Mutating a nanobody against a Streptomyces sigma-70 region 4 protein

The target is an RNA polymerase sigma-70 region 4 domain-containing protein from Streptomyces.

Target sequence: MATQDDVKKIRKDYDEALAGAEVARAKALAQAADQMPQKDIIEATGYSRETVRRIIIEGRKLLATEG

Starting nanobody: QVQLQESGGGLVQAGGSLRLSCAASGRTASLVIMGWFRQAPGKEREFVAAISWLSGRTYDADSVKGRFAISRDNAKNTVYLQMNSLKPEDTAVYYCAAKKPATRFYSAEGYDYWGQGTQVTVSS

A model of the two together, with the target as the first chain:
């Protein structure tokens, strides 16, 4: 039988999965930016120019610390 | 190597407010999540709040929701915990923590770096 704790865990698992997906997206878009102009990334994703710029910067930071 | 230093703890009466600070130094570019945990005598270290450097999204424990707010000053590599409407139950050592991967940030086991802690004491 489901409990309140079970439901709280669903929310926490979702929060953590989203945060992980944001890291993966940042790295992947940064890698894509090495191979195509940011204009093409903006068009393909539908994200705003500022969103793409910010994500690529953060992804590059993350990749540099992995090397 | 990341170093974390907490400040802002102290003694405060119930209903009062405090603001904790945690300054990060060293190889901070890899950090994704920073957060606060607390530990009362005889209890396990418990999650209080976290903030994502990537999204700016914040996360709060149910026990402090509506009373505490985590925030970040990008220019200073510092996170803050604003604590309002303090209760004697909030008395604890508060620890700043940071991690590289964004996963598993609700539990202490997921954090790579810890500060030394700052005491918060709330008198009735």
């Amino acid at each position: 039988m489901a409990t309140q704790d079970d439901v709280k865990k669903i929310r926490k698992d979702y929060d953590e999965a989203l945060a992980g997906a944001e890291v993966a997206r940042a790295k992947a878009l940064a890698q894509a930016a090495d191979q195509m102009p940011q204009k093409d990334i903006i068009e393909a994703t539908g994200y705003s120019r500022e969103t793409v710029r910010r994500i690529i910067i953060e992804g590059r930071k993350l990749l540099a610390t992995e090397g | 190597q990341v170093q974390l230093q907490e400040s802002g703890g102290g003694l405060v009466q119930a209903g009062g407010s405090l603001r904790l600070s945690c300054a990060a130094s060293g190889r901070t570019a890899s950090l994704v999540i920073m957060g606060w945990f607390r530990q009362a005598p005889g209890k396990e270290r418990e999650f209080v709040a976290a903030i994502s450097w990537l999204s700016g999204r914040t996360y709060d424990a149910d026990s402090v929701k509506g009373r505490f707010a985590i925030s970040r000053d990008n220019a200073k590599n510092t996170v803050y915990l604003q604590m309002n409407s303090l209760k004697p139950e909030d008395t604890a050592v508060y620890y700043c923590a940071a991690k590289k991967p964004a996963t598993r940030f609700y539990s202490a086991e997921g954090y790579d770096y810890w500060g030394q802690g700052t005491q918060v004491t709330v008198s009735s």

Every structure and every effect on binding described here comes from computation, not from experiment.

1. Problem: Binder A29 grazes target K61 and T65, while binder Y106 rests on target K12, D15 and E16, hydrogen bonding to the last two. What does A29W/Y106F do? Solution: Predicted binding is far weaker, with no reliable pose. Losing the hydroxyl that probably bonds to target D15 may matter, though the bulky tryptophan could also interfere.

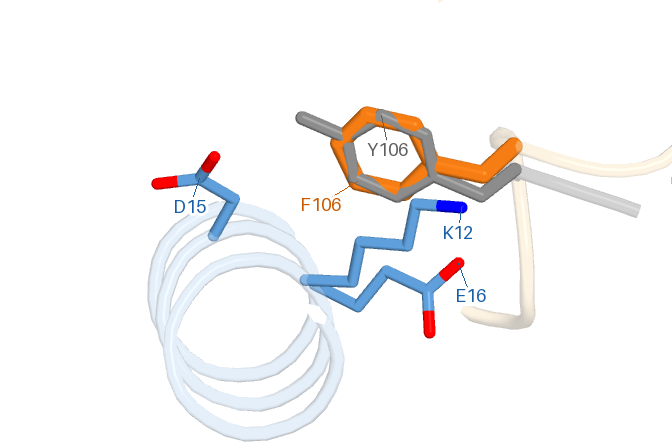
Y106F is shown beside target K12, D15 and E16, with the old side chain gray, the new one orange and target residues blue. Here and below, any dashes link polar atoms that lie close in one sampled model; the text follows the consensus of the predictions, so the two can differ.

2. Problem: Binder S30 touches target T65; binder L54 meets target V23, R54, E58 and L62; binder F105 covers target D15, E16 and A19. How does S30K/L54T/F105Y fare? Solution: It brings a large predicted loss. The pose is uncertain, so no single mutation can be blamed.

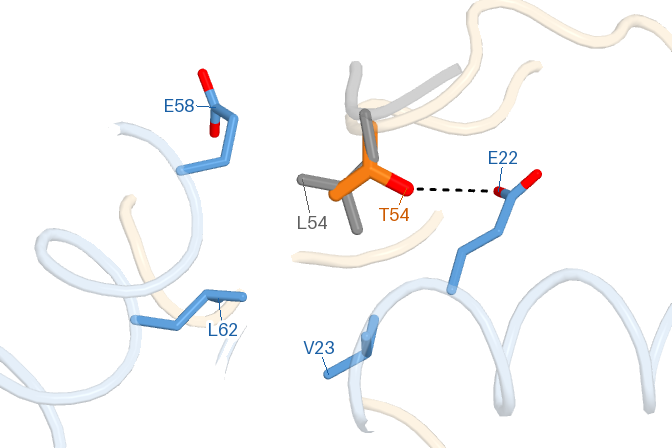
L54T is shown with target E22, V23, E58 and L62.

3. Problem: Binder T103 brushes target E16 and G20, and binder R104 brushes that same glutamate. What follows from T103H/R104K? Solution: Predicted binding is about the same. Both new residues only skim target E16, suggesting that these side chains contribute little.

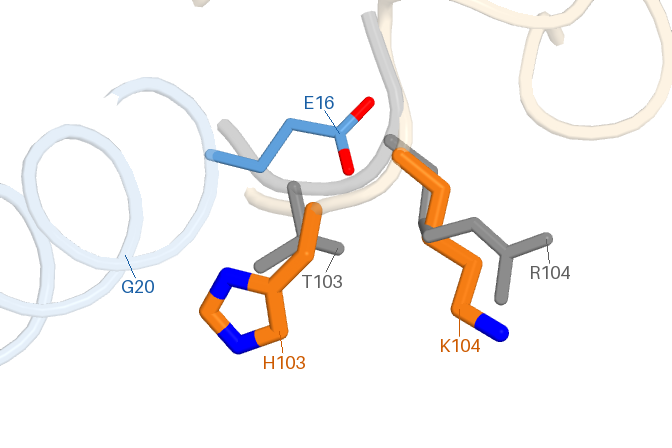
T103H/R104K is shown with target E16 and G20.

4. Problem: Binder R27 has no lasting contact, whereas binder Y106 bonds to target D15 and E16. What about R27H/Y106P? Solution: The predicted loss is large, and no dependable pose emerges. Proline lacks both the aromatic ring and the backbone NH, which plausibly disrupts CDR3.

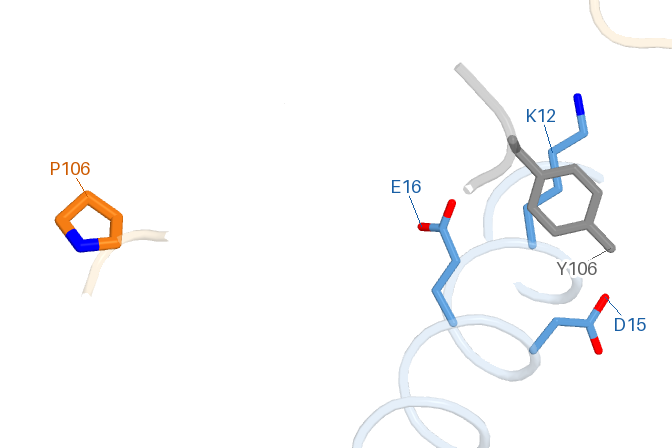
Y106P is laid onto the earlier pose, near target K12, D15 and E16.

5. Problem: Binder R27 makes no steady contact, and binder L54 lies against target V23, E58 and L62. What does R27S/L54E change? Solution: Predicted binding holds level. Binder E54 forms salt bridges with target R25 and R54 but approaches the negative target E22. The bridges may just offset that repulsion and the lost hydrophobic packing.

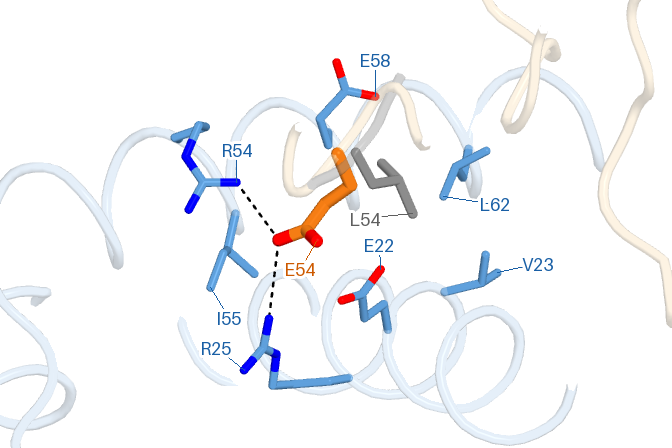
L54E is shown with target E22, R25, R54 and neighbors.

6. Problem: Binder S52 and R104 lightly touch target E22 and E16 respectively, and binder F105 covers target D15, E16 and A19. How does S52D/R104K/F105H do? Solution: Predicted binding is much weaker, and the pose is unresolved. Placing an acid beside target E22 or making the ring more polar could each be costly.

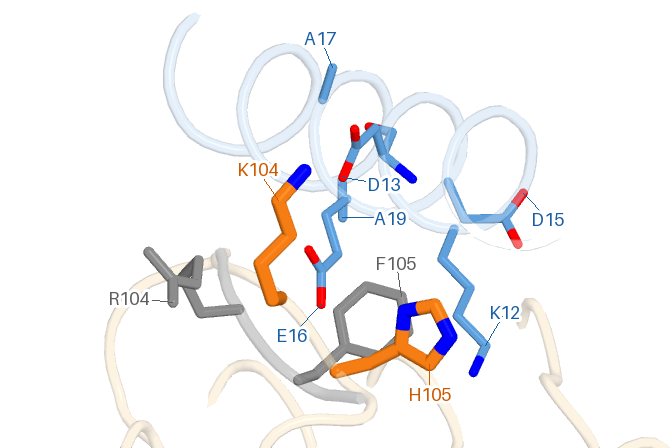
R104K/F105H is laid onto the earlier pose, near target D15, E16 and A19.

7. Problem: Binder R104 skims target E16, and binder Y106 sits on target K12, D15 and E16. What happens with R104Q/Y106W? Solution: There is a predicted loss, without a trustworthy pose. Tryptophan keeps an aromatic face but may be unable to reproduce tyrosine's fit and hydrogen bond.

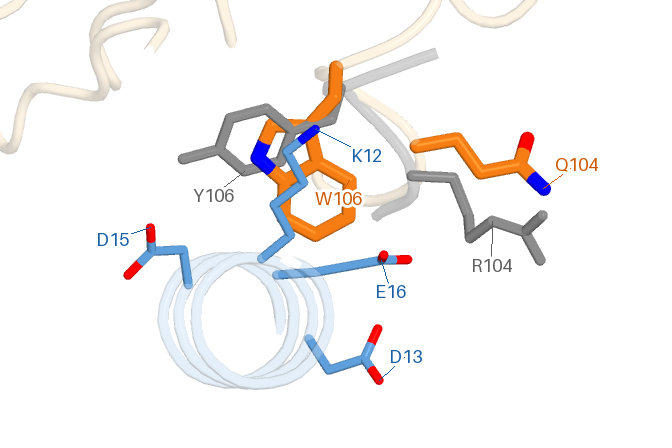
R104Q/Y106W is shown with target K12, D13, D15 and E16.

8. Problem: Binder Y59 and Y106 both lean on target D15, and the latter hydrogen bonds to it. What does Y59S/Y106F do? Solution: A large predicted loss follows, and the mutant cannot be placed reliably. Removing one ring and both hydroxyls probably leaves target D15 poorly held.

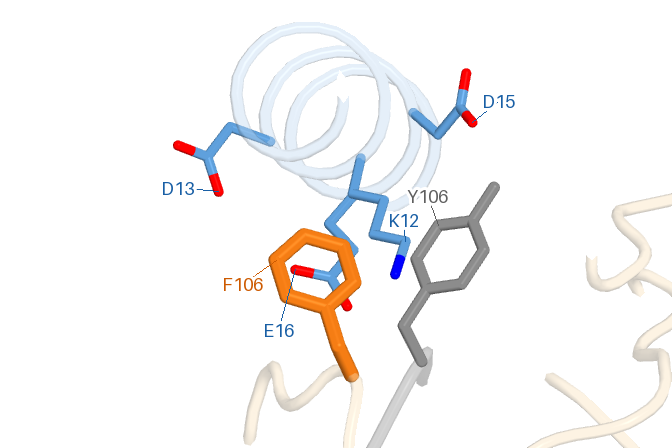
Y106F is laid onto the earlier pose, near target K12, D13, D15 and E16.

9. Problem: Binder A102 touches target A19, while binder F105 and Y106 together span target K12, D15, E16 and A19. How does A102W/F105Y/Y106Q compare? Solution: Predicted binding is far weaker, with no settled pose. Crowding at binder position 102 and the missing ring at 106 are both possible causes.

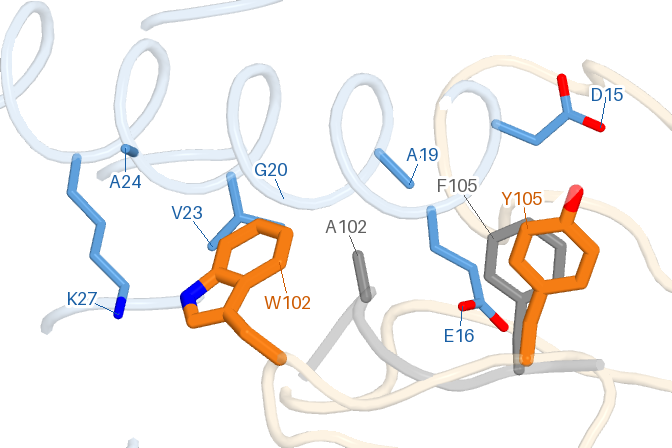
A102W/F105Y is laid onto the earlier pose, near target D15, E16, A19 and V23.

10. Problem: Binder W53 has no stable partner, binder L54 meets target V23, R54, E58 and L62, and binder R104 grazes target E16. What comes of W53R/L54I/R104K? Solution: A predicted gain makes this mutant the best design so far, replacing the start. Binder R53 forms a salt bridge with target E58, and binder I54 contacts target E22 and L62. The new charge pair is a likely contributor, though it is not tested alone.

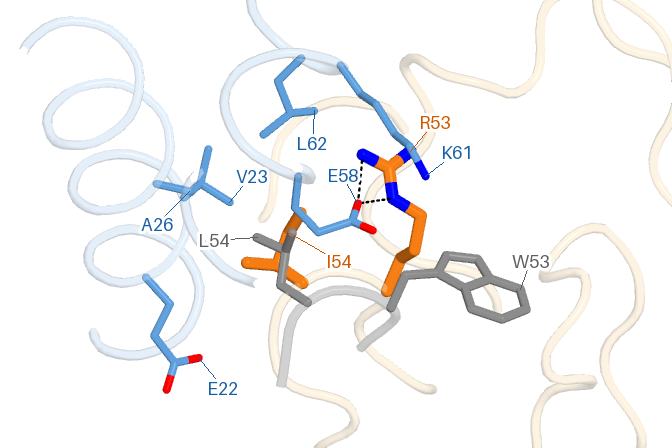
W53R/L54I is shown with target E22, E58, L62 and neighbors.

11. Problem: Binder A29 brushes target L62 and T65, and binder A102 rests on target A19. What does A29Y/A102D do? Solution: Predicted binding is essentially unchanged. Binder Y29 reaches target K61 while binder D102 lacks a steady partner, so one contact may compensate for the other.

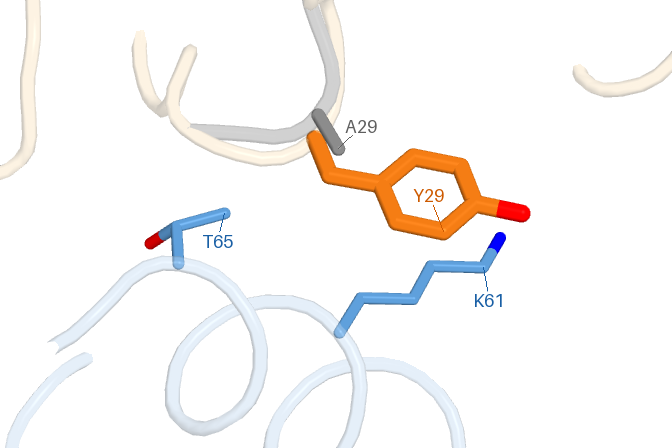
A29Y is shown with target K61 and T65.

12. Problem: Binder S55 hydrogen bonds to target E22, and binder Y106 to target D15 and E16. How does S55K/Y106D fare? Solution: The predicted loss is large, leaving no credible pose. Aspartate removes the ring and may be repelled by target D15 and E16; the lysine's share is unknown.

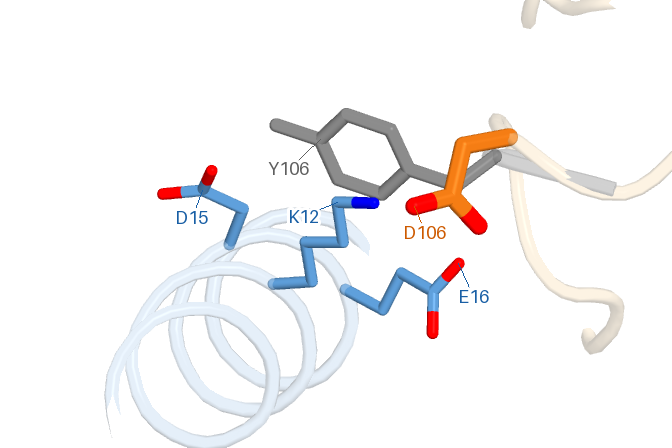
Y106D is laid onto the earlier pose, near target K12, D15 and E16.

13. Problem: Binder S52 now has no regular contact, and binder S55 bonds to target E22. What about S52T/S55D? Solution: Predicted binding is stronger, and both mutations are carried forward. Binder T52 nestles against target E22 and hydrogen bonds to it. Binder D55 makes a backbone hydrogen bond with that glutamate and a salt bridge with target R25. Together these apparently outweigh bringing two acids close.

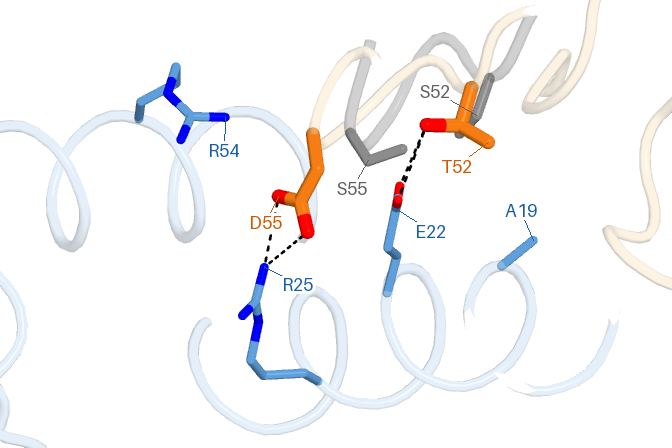
S52T/S55D is shown with target A19, E22, R25 and R54.

14. Problem: The rings of binder F105 and Y106 cover target K12, D15, E16 and A19. What happens with F105S/Y106L? Solution: Predicted binding is far weaker. Binder S105 hardly reaches the target, and binder L106 still meets target D15 and E16 but loses target K12 and the hydrogen bond to D15. The smaller side chains seem unable to cover this stretch of helix.

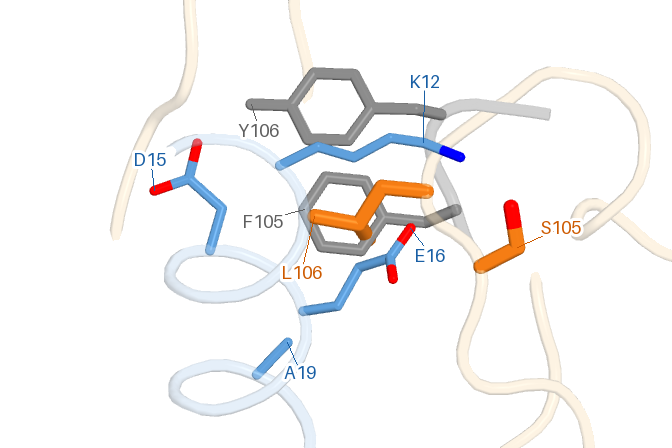
F105S/Y106L is shown with target K12, D15, E16 and A19.

15. Problem: Binder D55 engages target E22 and R25, and binder Y106 lies on target K12, D15 and E16. What does D55N/Y106N do? Solution: It gives a large predicted loss and an uncertain pose. The mutations remove a salt-bridging charge and an aromatic ring, and either could matter.

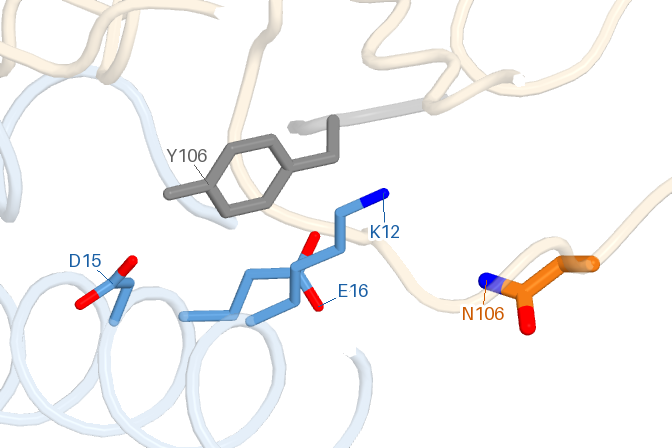
Y106N is laid onto the earlier pose, near target K12, D15 and E16.

16. Problem: Binder P101 has no lasting contact, and binder T103 only grazes target E16. What follows from P101S/T103S? Solution: The result is a predicted gain, and this becomes the best design so far. Neither serine steadily touches the target, although binder R53 now meets target L62 and no longer sits near the positive target K61. The loops may settle differently, but direct contacts do not explain the outcome.

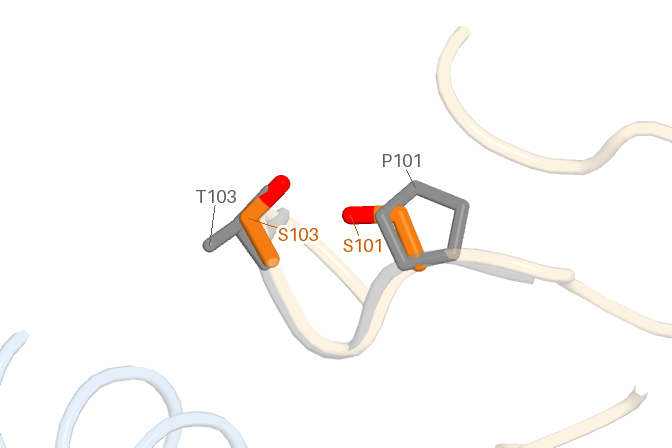
P101S/T103S is shown, with no target residue close enough to draw.

17. Problem: Binder A29 skims target L62 and T65, and binder K99 has no steady partner. How does A29S/K99I compare? Solution: There is no clear predicted gain or loss. Neither new residue engages firmly, and nearby shifts may cancel out, with binder S103 replacing binder A102 against target A19.

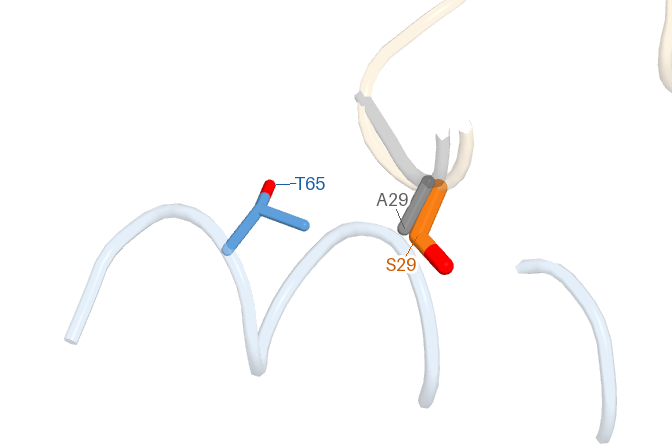
A29S is shown with target T65.

18. Problem: Binder D55 contacts target E22 and pairs with target R25, while binder K104 brushes target E16. What does D55S/K104R do? Solution: Predicted binding is weaker. Binder S55 hydrogen bonds to target E22, but the salt bridge disappears, and binder T52 and I54 let go of that glutamate. Since binder position 104 stays peripheral, D55S is the likelier cause.

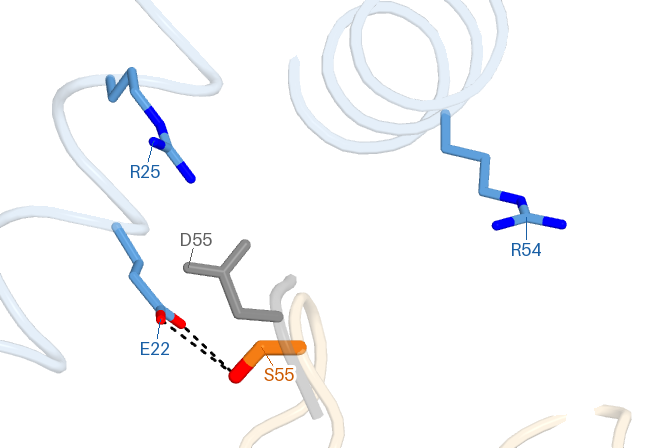
D55S is shown with target E22, R25 and R54.

19. Problem: Binder R53 pairs with target E58 and touches target L62, while binder I54 meets target E22, A26, R54 and E58. What comes of R53W/I54L? Solution: The predicted loss is large. Binder W53 finds no stable partner, and binder L54 keeps only target E58. This suggests that these two positions, rather than R104K, account for the predicted gain of mutant 10.

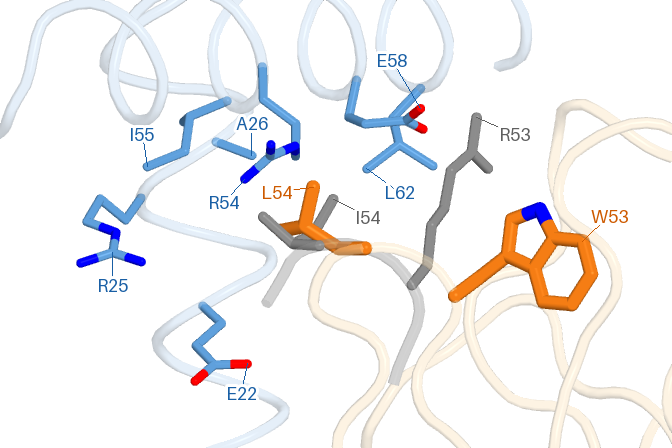
R53W/I54L is shown with target E22, A26, R54, E58 and L62.

The best design overall is mutant 16, which carries S52T/W53R/L54I/S55D/P101S/T103S/R104K. Its predicted binding is far stronger than that of the start, and its interface is modelled with confidence.

Final sequence: QVQLQESGGGLVQAGGSLRLSCAASGRTASLVIMGWFRQAPGKEREFVAAITRIDGRTYDADSVKGRFAISRDNAKNTVYLQMNSLKPEDTAVYYCAAKKSASKFYSAEGYDYWGQGTQVTVSS

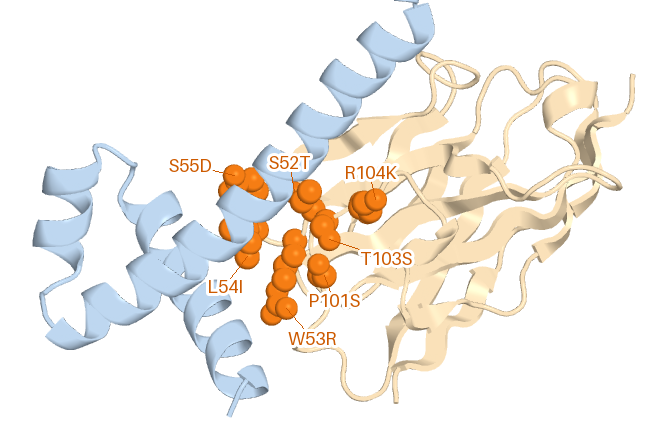
The final complex is shown with the target pale blue, the binder pale orange and the mutated side chains as orange spheres.

What does this target want from a binder? In CDR3, the predictions favor aromatic F105 and Y106 across target K12, D15, E16 and A19, with the tyrosine hydrogen bonding to D15. In CDR2, they favor threonine at 52 bonding to target E22, arginine at 53 pairing with target E58, a branched hydrophobic isoleucine at 54, and aspartate at 55 pairing with target R25. Serines at binder positions 101 and 103 are favored together, for unclear reasons.

The predictions argue against giving up either of those salt bridges or replacing the two CDR3 rings. Every mutant that alters binder F105 or Y106, even conservatively, shows a predicted loss, although each carries more than one mutation.